User: The target is an HPt domain-containing protein from Nitrospirota.

Target sequence: MQNSGDTAPEWLEGDKKLFSGIKNIFIKNVPSQMERLKDAFASNDISTIELLSHSIKGAAAMIGAMPLKEEAGKVEQAAMESDLDNARVCFEGMEREFKKTLSALQSS

Starting nanobody, numbered sequentially along the chain: EVQLVESGGGLVQAGGSLRLFCAASGFPIRDHPMAWLRQAPGKRREWVALIFPEGDTLYADSVKDRFTISRDNAKNTVSLQMNSLKPEDTAIYFCARLEDARLWLWGQGTQVTVSS

Predicted complex (target, then binder):
Amino acid sequence: MQNSGDTAPEWLEGDKKLFSGIKNIFIKNVPSQMERLKDAFASNDISTIELLSHSIKGAAAMIGAMPLKEEAGKVEQAAMESDLDNARVCFEGMEREFKKTLSALQSS
Amino acid sequence: EVQLVESGGGLVQAGGSLRLFCAASGFPIRDHPMAWLRQAPGKRREWVALIFPEGDTLYADSVKDRFTISRDNAKNTVSLQMNSLKPEDTAIYFCARLEDARLWLWGQGTQVTVSS
């Protein structure tokens, strides 16, 4: 009994109500996750940095926000390597892409 | 080794109820958005319900207020309670894991048949 998959972004965009619902959940949850991520950086909490960057990467993937997904992945990877300095550098890009993504979602 | 196994399907009269179960192995369901999909004869597979790690849920309009998705993280299962079933709910129902925007992984499905 093996799983098989379809690409989610094309399917999601073809169902406007589903995509709208997923966008609304992103708008509901991800801003607070970004604030919690800032707090985790302030406290050098590497495990929380990894957890939240992974969660935001997944949320970005679900809405097709590929630049944000990419930047979140860089933060996640740096956290997995315990490279807090690199994670902080990557977080700057992640913040910029989050703002672009949020603005685009709220204006559509 | 990732596996999703659906169960609980069967034949039921219109107006009746069924509860579907999805047993997941190889990963913890708490970390992933999970979904139920369905495919009626001659139709494309469509989404039915989603549940997110934070607990938020989404339902297709055709099943809203009749179906409830839930999960049990301790048993690593996802459930779909289906009430007020209609003949148009007849389909193979699939449990799915959403890995990223490009990939939905699903099981073999369980048949639900609603007779009038």
């Amino acid at each position: 009994m093996q799983n098989s998959g379809d690409t989610a972004p094309e399917w999601l965009e073809g169902d406007k109500k589903l995509f709208s619902g997923i966008k609304n959940i992103f708008i509901k949850n991800v801003p607070s996750q970004m604030e919690r991520l800032k707090d985790a950086f302030a406290s050098n909490d590497i495990s929380t940095i990894e957890l939240l960057s992974h969660s935001i990467k997944g949320a970005a993937a679900m809405i097709g926000a590929m630049p944000l997904k990419e930047e979140a992945g860089k933060v996640e990877q740096a956290a997995m390597e315990s490279d807090l300095d690199n994670a902080r550098v990557c977080f700057e890009g992640m913040e910029r892409e989050f703002k672009k993504t949020l603005s685009a979602l709220q204006s559509s | 080794e990732v596996q999703l196994v659906e169960s609980g399907g069967g034949l039921v009269q219109a107006g009746g109820s069924l509860r579907l179960f999805c047993a997941a192995s190889g990963f913890p369901i708490r970390d992933h958005p999970m979904a139920w999909l369905r495919q009626a004869p001659g139709k494309r597979r469509e989404w039915v319900a989603l549940i997110f790690p934070e607990g938020d849920t989404l339902y297709a309009d055709s099943v809203k207020d009749r179906f409830t998705i839930s999960r049990d993280n301790a048993k690593n299962t996802v459930s779909l309670q289906m009430n007020s079933l209609k003949p148009e709910d007849t389909a193979i129902y699939f449990c799915a894991r959403l890995e990223d925007a490009r990939l939905w992984l699903w099981g073999q499905g369980t048949q639900v048949t609603v007779s009038s």

Reply: All structures and outcomes here come from computational predictions of the interface, not from measurements.

User: Does A101G weaken or strengthen the binder's association with the target?

Reply: Neither, as predicted. Ala101 in the binder's CDR3 only grazes target Ala8, Pro9, Ala61 and Met62, and glycine is similarly peripheral. The pose shifts, bringing binder Leu98 against target Trp11 and taking binder Trp104 off it. The starting design stays as the baseline.

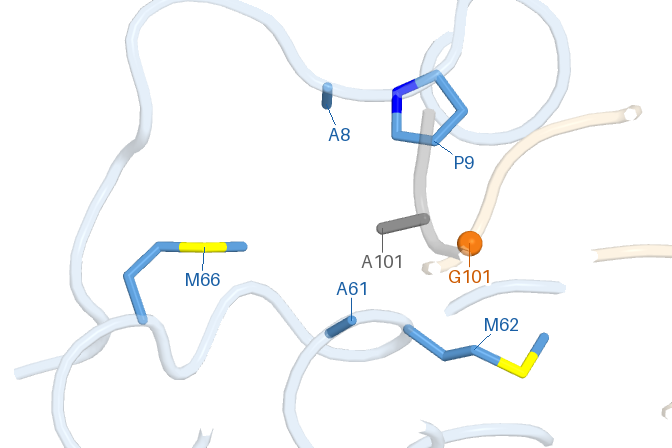
A101G near target Ala8, Pro9, Ala61 and Met62, with the old side chain gray, the new one orange and target residues blue. In every panel, a dashed line is a polar contact in that particular model; the discussion ignores those that don't recur across predictions.

User: Compared with the baseline, does P53M improve binding?

Reply: No, predicted binding is on a par. Pro53 in the binder's CDR2 has no steady contact, while the longer methionine reaches target Ser55. That brings no net gain, so the mutation is not kept.

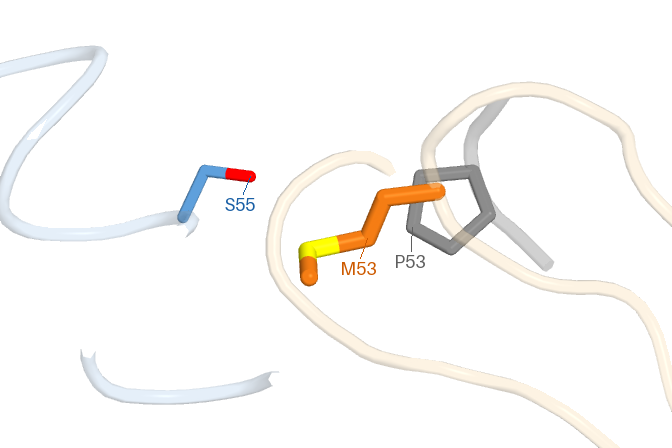
P53M beside target Ser55.

User: Would swapping the baseline for F52W/L103T improve our hit?

Reply: No, it is predicted to be a lateral change. In CDR2, binder Phe52 rests on target Ile25. Tryptophan also reaches Ile22, but binder Leu58 loses both isoleucines, so the packing seems merely redistributed. In CDR3, Leu103 brushes target Gly5 and Thr7, and threonine finds no steady partner.

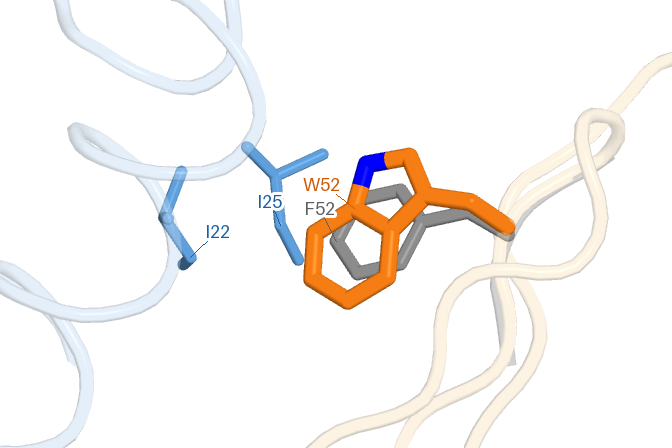
F52W with target Ile22 and Ile25.

User: Does D56G/D100E weaken or strengthen the association?

Reply: It weakens it greatly in the prediction. Binder Asp56, in CDR2, lies against target Ile25, forms a salt bridge with Lys28 and hydrogen-bonds to Asn29. Glycine retains only a faint touch on Ile25. In CDR3, Glu100 trades the aspartate's contact with target Ala61 for salt bridges to Lys57 and Lys69. Losing Asp56 may outweigh those, though this pair cannot separate the effects.

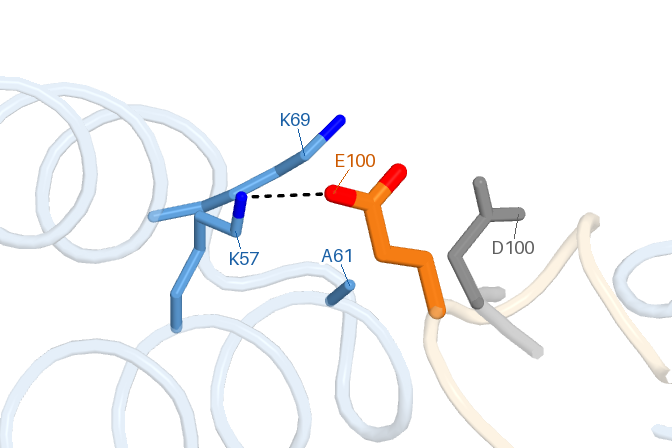
D100E with target Lys57, Ala61 and Lys69.

User: Does L103F/W104S bind better than the baseline?

Reply: Yes, predicted binding improves, and this becomes the baseline. Binder Trp104 sits against target Ala8 and Trp11, with a backbone hydrogen bond to Gly5. Serine gives these up, while Phe103 meets Trp11, which the leucine does not. The pose shifts: binder Leu98 also settles on Trp11, Ala101 makes a backbone hydrogen bond to it, and Asp100 meets target Lys69. CDR3 plausibly fits the tryptophan better this way, but neither mutation can take sole credit.

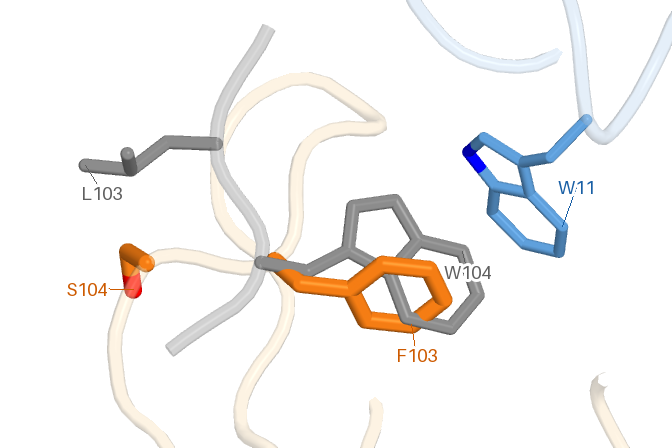
L103F/W104S around target Trp11, with the old binder laid onto the new pose.

User: Would moving to E54Y/F103W be an improvement?

Reply: No, a large predicted setback. Binder Glu54, in CDR2, touches target Asn29 and hydrogen-bonds to Gln33, whereas tyrosine lies against Leu51, His54 and Ser55. Binder Trp103 still contacts target Trp11, but Asp100 leaves target Lys69 and Ala101 leaves Ala61. The lost hydrogen bond or a bulkier ring disturbing CDR3 could be responsible.

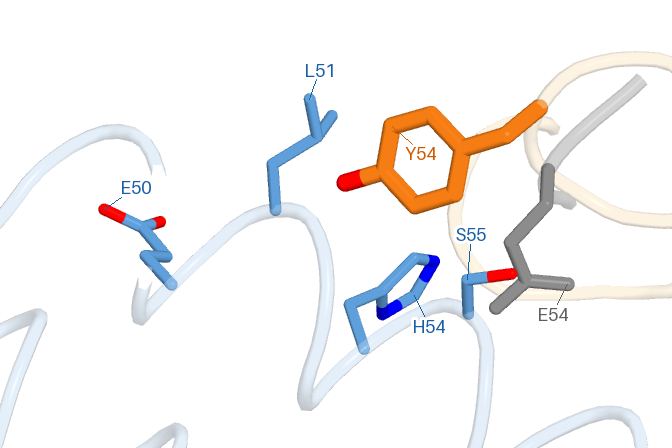
E54Y near target Glu50, Leu51, His54 and Ser55, with the old binder laid onto the new pose.

User: Does F52S/A101G strengthen or weaken the association?

Reply: The modelled association is much weaker. In this baseline, binder Phe52 spans target Ile25 and Met62, and serine only skims Met62. Binder Ala101 contacts target Pro9, Ala61 and Met62 besides bonding to Trp11. Glycine replaces these with a backbone hydrogen bond to Ala61, and the pose moves. Both mutations remove nonpolar surface, a likely cost. A101G is neutral in the starting design, but the alanine is more engaged here.

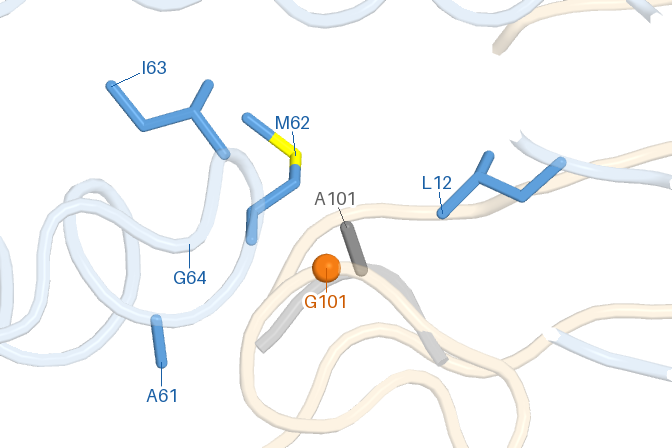
A101G near target Leu12, Ala61, Met62 and Ile63, with the old binder laid onto the new pose.

User: Against the baseline, does D56L improve binding?

Reply: No, predicted binding declines sharply. Leucine keeps the contact with target Ile25 but cannot form the salt bridge to Lys28 or the hydrogen bond to Asn29. Binder Trp47, in the framework, also loses its hydrogen bond to target Asp15. This single mutation suggests that the polar contacts of Asp56 matter more than its packing.

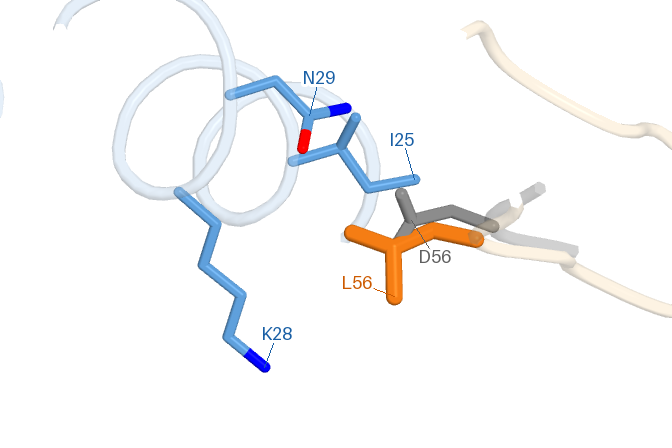
D56L with target Ile25, Lys28 and Asn29.

User: Would D56G/F103L make a better hit?

Reply: No, it is predicted to be a major setback. Glycine again gives up target Lys28 and Asn29. Binder Leu103 still touches target Trp11, but the pose shifts and binder Ala101 loses its hydrogen bond to that residue. Removing Asp56 could be enough to explain the drop, so the leucine's effect is unclear.

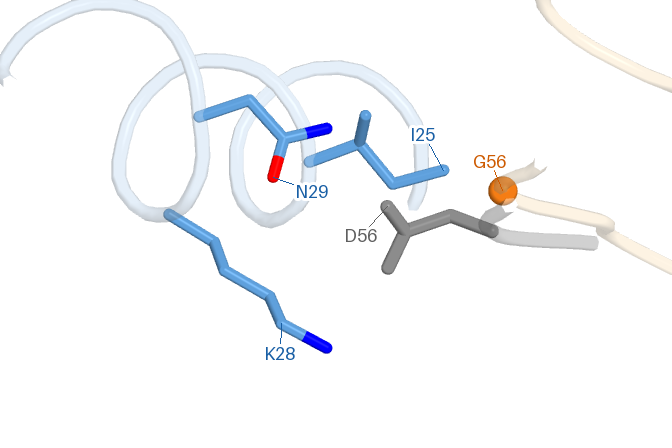
D56G with target Ile25, Lys28 and Asn29.

User: Does F52L alone weaken or strengthen the association?

Reply: It is predicted to weaken it. Leucine touches target Ile25 and Met62 just as phenylalanine does, yet the pose shifts. Binder Glu54 loses target Asn29 and Gln33, and binder Asp56 sits less closely against Lys28. The ring may hold CDR2 where its polar neighbors can reach their partners.

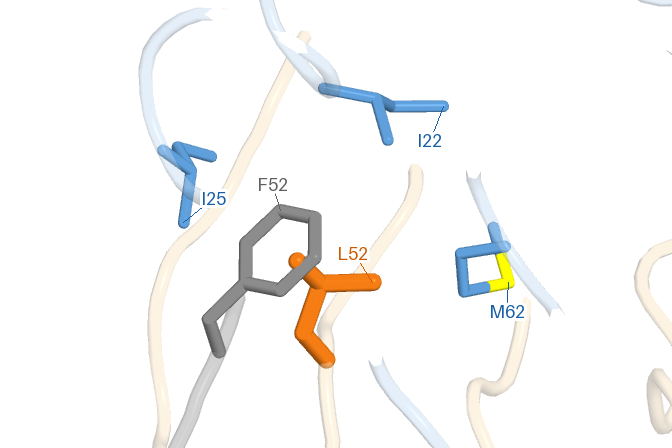
F52L among target Ile22, Ile25 and Met62.

User: And does F52I bind better than the baseline?

Reply: No, predicted binding declines. Isoleucine also keeps target Ile25 and Met62, but the binder shifts, breaking the hydrogen bonds from its Glu54 to target Gln33 and from its Asp56 to Asn29. With tryptophan tolerated in the earlier pair, position 52 appears to need aromatic size and shape as well as hydrophobicity.

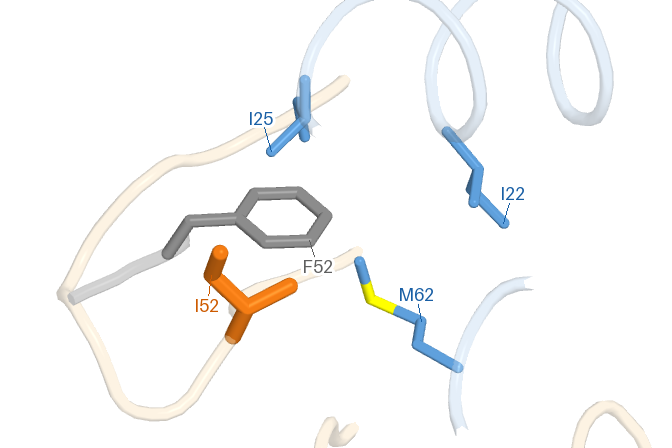
F52I among target Ile22, Ile25 and Met62.

User: Would swapping in L58Y improve our hit?

Reply: No, the prediction is a large setback. Binder Leu58, in CDR2, nestles against Gly21, Ile22 and Ile25 on a target helix. The tyrosine variant cannot be placed reliably, so its contacts are unknown. A long ring with a hydroxyl may not fit the shallow nonpolar space over the glycine.

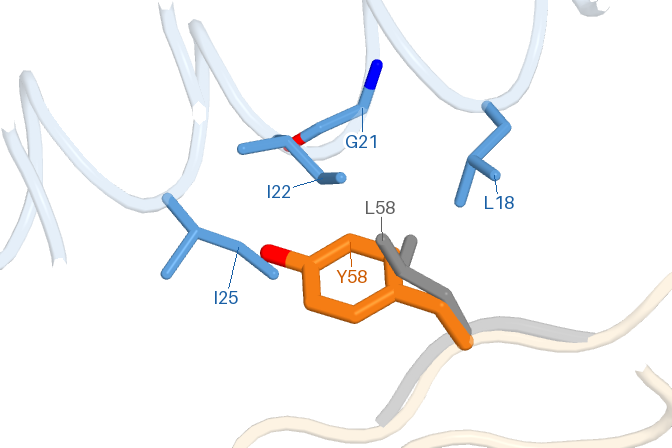
L58Y near target Leu18, Gly21, Ile22 and Ile25, with the variant laid onto the earlier design's pose.

User: Does I29V/D31R weaken or strengthen the association?

Reply: It strengthens the predicted association and becomes the baseline. Both mutations are in CDR1, where position 29 has no steady target contact as either residue. Binder Asp31 touches target Leu51, while arginine forms a salt bridge with Glu50. Replacing a negative charge near that glutamate is a plausible benefit, though an indirect effect of Val29 cannot be excluded.

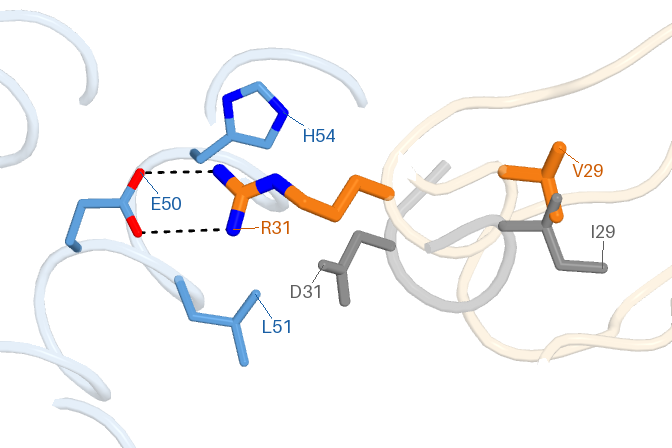
I29V/D31R with target Glu50, Leu51 and His54.

User: Compared with this baseline, does D56M/L58I improve binding?

Reply: No, predicted binding falls steeply. Binder Met56 keeps target Ile25 but loses the bonds to Lys28 and Asn29. Binder Ile58 retains the leucine's contacts with target Leu18, Ile22 and Ile25 but leaves Gly21. A new hydrogen bond from binder Glu54 to target Ser55 does not rescue it. The missing aspartate is the likelier cause, given D56L.

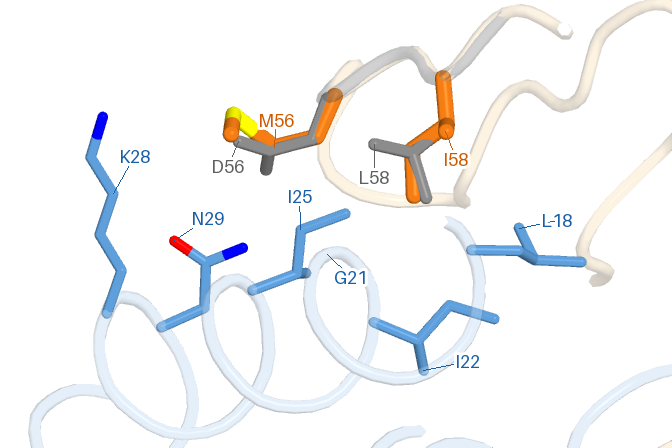
D56M/L58I along target Leu18, Gly21, Ile22, Ile25, Lys28 and Asn29.

User: Would P33E be an improvement on the baseline?

Reply: No, a lateral change in the prediction. Pro33 in the binder's CDR1 has no steady contact. Glutamate reaches target Met62, which offers its charge no partner, while binder Phe52 loses a contact with target Ile22. The baseline keeps its proline.

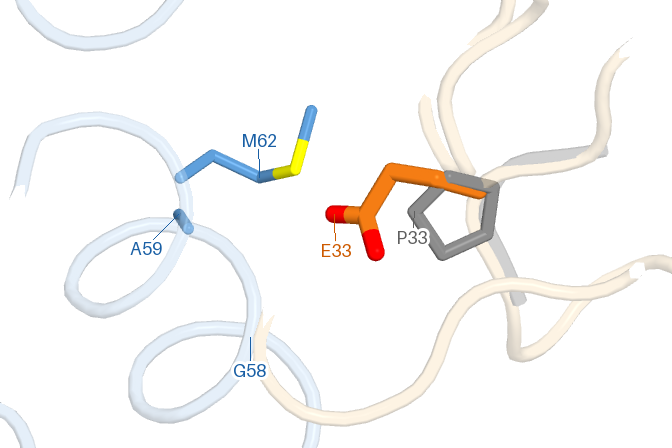
P33E near target Gly58, Ala59 and Met62.

User: Does D56N/L58I strengthen or weaken the association?

Reply: It is predicted to weaken it greatly. Binder Asn56 preserves the aspartate's contact with target Ile25 and hydrogen bond to Asn29, but has no charge to pair with Lys28. Binder Ile58 keeps all the leucine's partners, while Glu54 loses its hydrogen bond to target Gln33. This points to the charge at 56, although L58I is not tested alone.

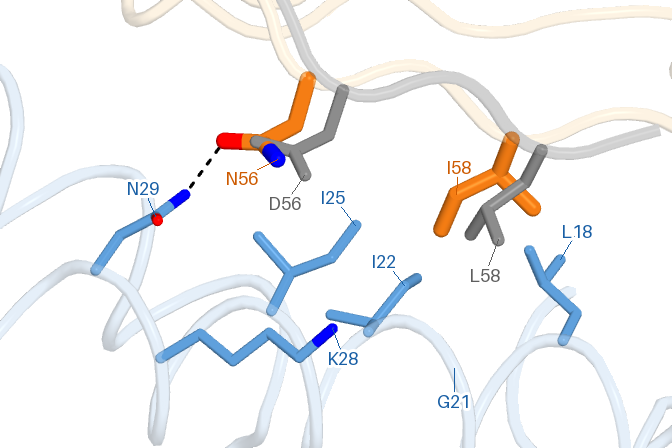
D56N/L58I along target Leu18, Gly21, Ile22, Ile25, Lys28 and Asn29.

User: Does D56F bind better than the baseline?

Reply: No, computed binding is far poorer. The ring lies against target Ile25 and Asn29, without the salt bridge to Lys28 or the hydrogen bond to Asn29. Binder Glu54 leaves Asn29 and bonds to target Ser55. Extra nonpolar surface apparently cannot replace the carboxylate.

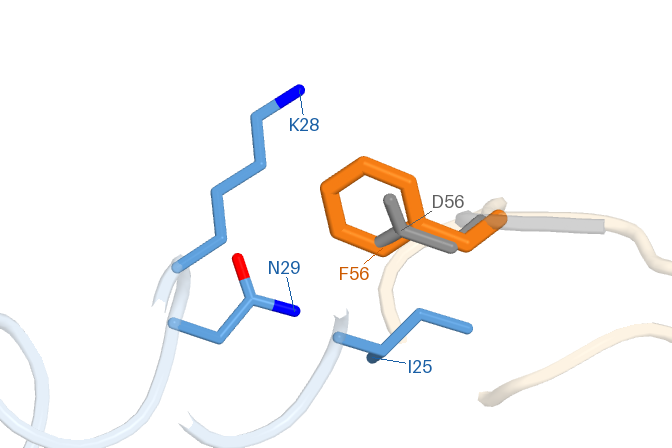
D56F with target Ile25, Lys28 and Asn29.

User: Would adding P53M to the current baseline improve our hit?

Reply: Yes, a predicted improvement, and it is carried forward. Where proline has no steady contact, methionine lies against target His54 and Ser55, although binder Leu98 loses target Met62. In the starting design the same mutation reaches only Ser55 and is neutral. The intervening mutations may position it to cover more of that helix.

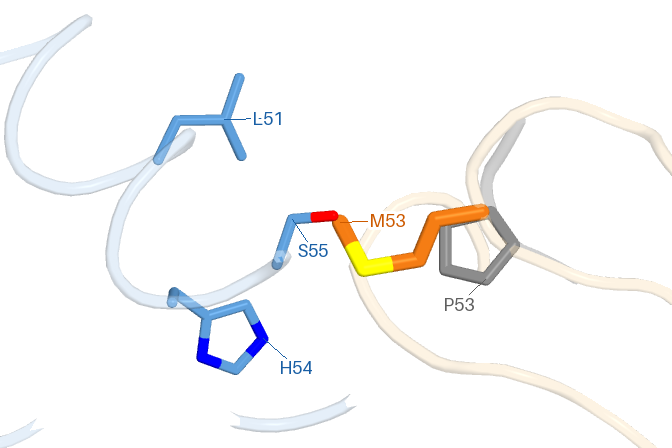
P53M with target Leu51, His54 and Ser55.

User: Does R31F weaken or strengthen the association?

Reply: Neither, by prediction, so arginine stays. Binder Arg31 pairs with target Glu50, touches Leu51 and His54, and makes a backbone hydrogen bond to His54. Phenylalanine keeps Leu51 and the backbone bond but loses the salt bridge, while binder Asp100 gains one with target Lys57. Either that compensates, or being rid of Asp31 matters more than having a positive charge.

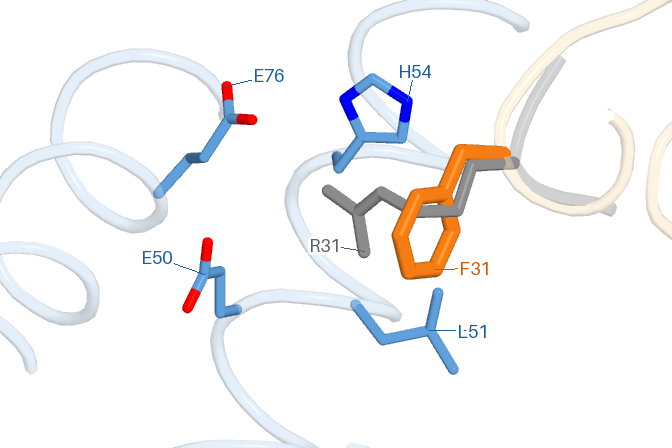
R31F with target Glu50, Leu51, His54 and Glu76.

User: Which design is best overall, and what does this target want from a binder?

Reply: The best carries I29V/D31R/P53M/L103F/W104S. It has a confidently modelled interface and is predicted to bind far better than the start.

Final sequence: EVQLVESGGGLVQAGGSLRLFCAASGFPVRRHPMAWLRQAPGKRREWVALIFMEGDTLYADSVKDRFTISRDNAKNTVSLQMNSLKPEDTAIYFCARLEDARFSLWGQGTQVTVSS

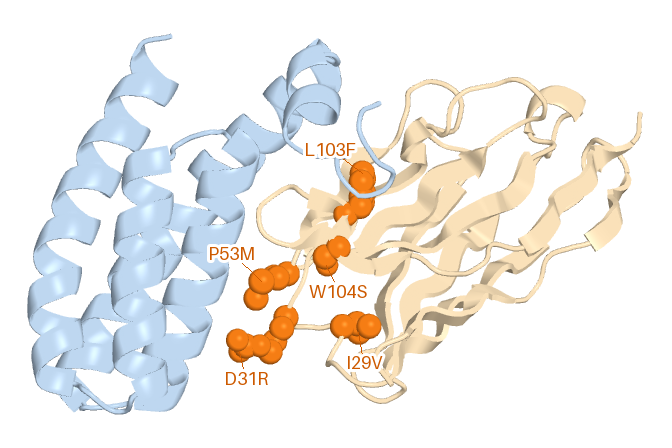
The final complex, with the target pale blue, the binder pale orange and side chains that differ from the start as orange spheres.

Most clearly, the predictions favor aspartate at binder position 56, facing target Lys28 and Asn29. Beside it they favor an aromatic ring at 52, over target Ile25 and Met62, and leucine at 58, against Gly21, Ile22 and Ile25. Binder Glu54, bonded to target Gln33, looks worth keeping, though it is never changed alone.

Around target Trp11, they favor Phe103 together with Ser104, supported by binder Leu98 and Ala101. Framework Trp47 and Leu50 also meet that tryptophan, and binder Asp61 pairs with target Lys17, but these positions are untested. Along the target helix from Glu50 to Ser55, they favor methionine at binder position 53 once the other mutations are present, and arginine or phenylalanine at 31.

The changes to avoid are removing the charge at 56, replacing the ring at 52 with a smaller side chain and putting tyrosine at 58. Even variants that keep their local contacts can lose predicted affinity when the pose shifts and neighboring hydrogen bonds break.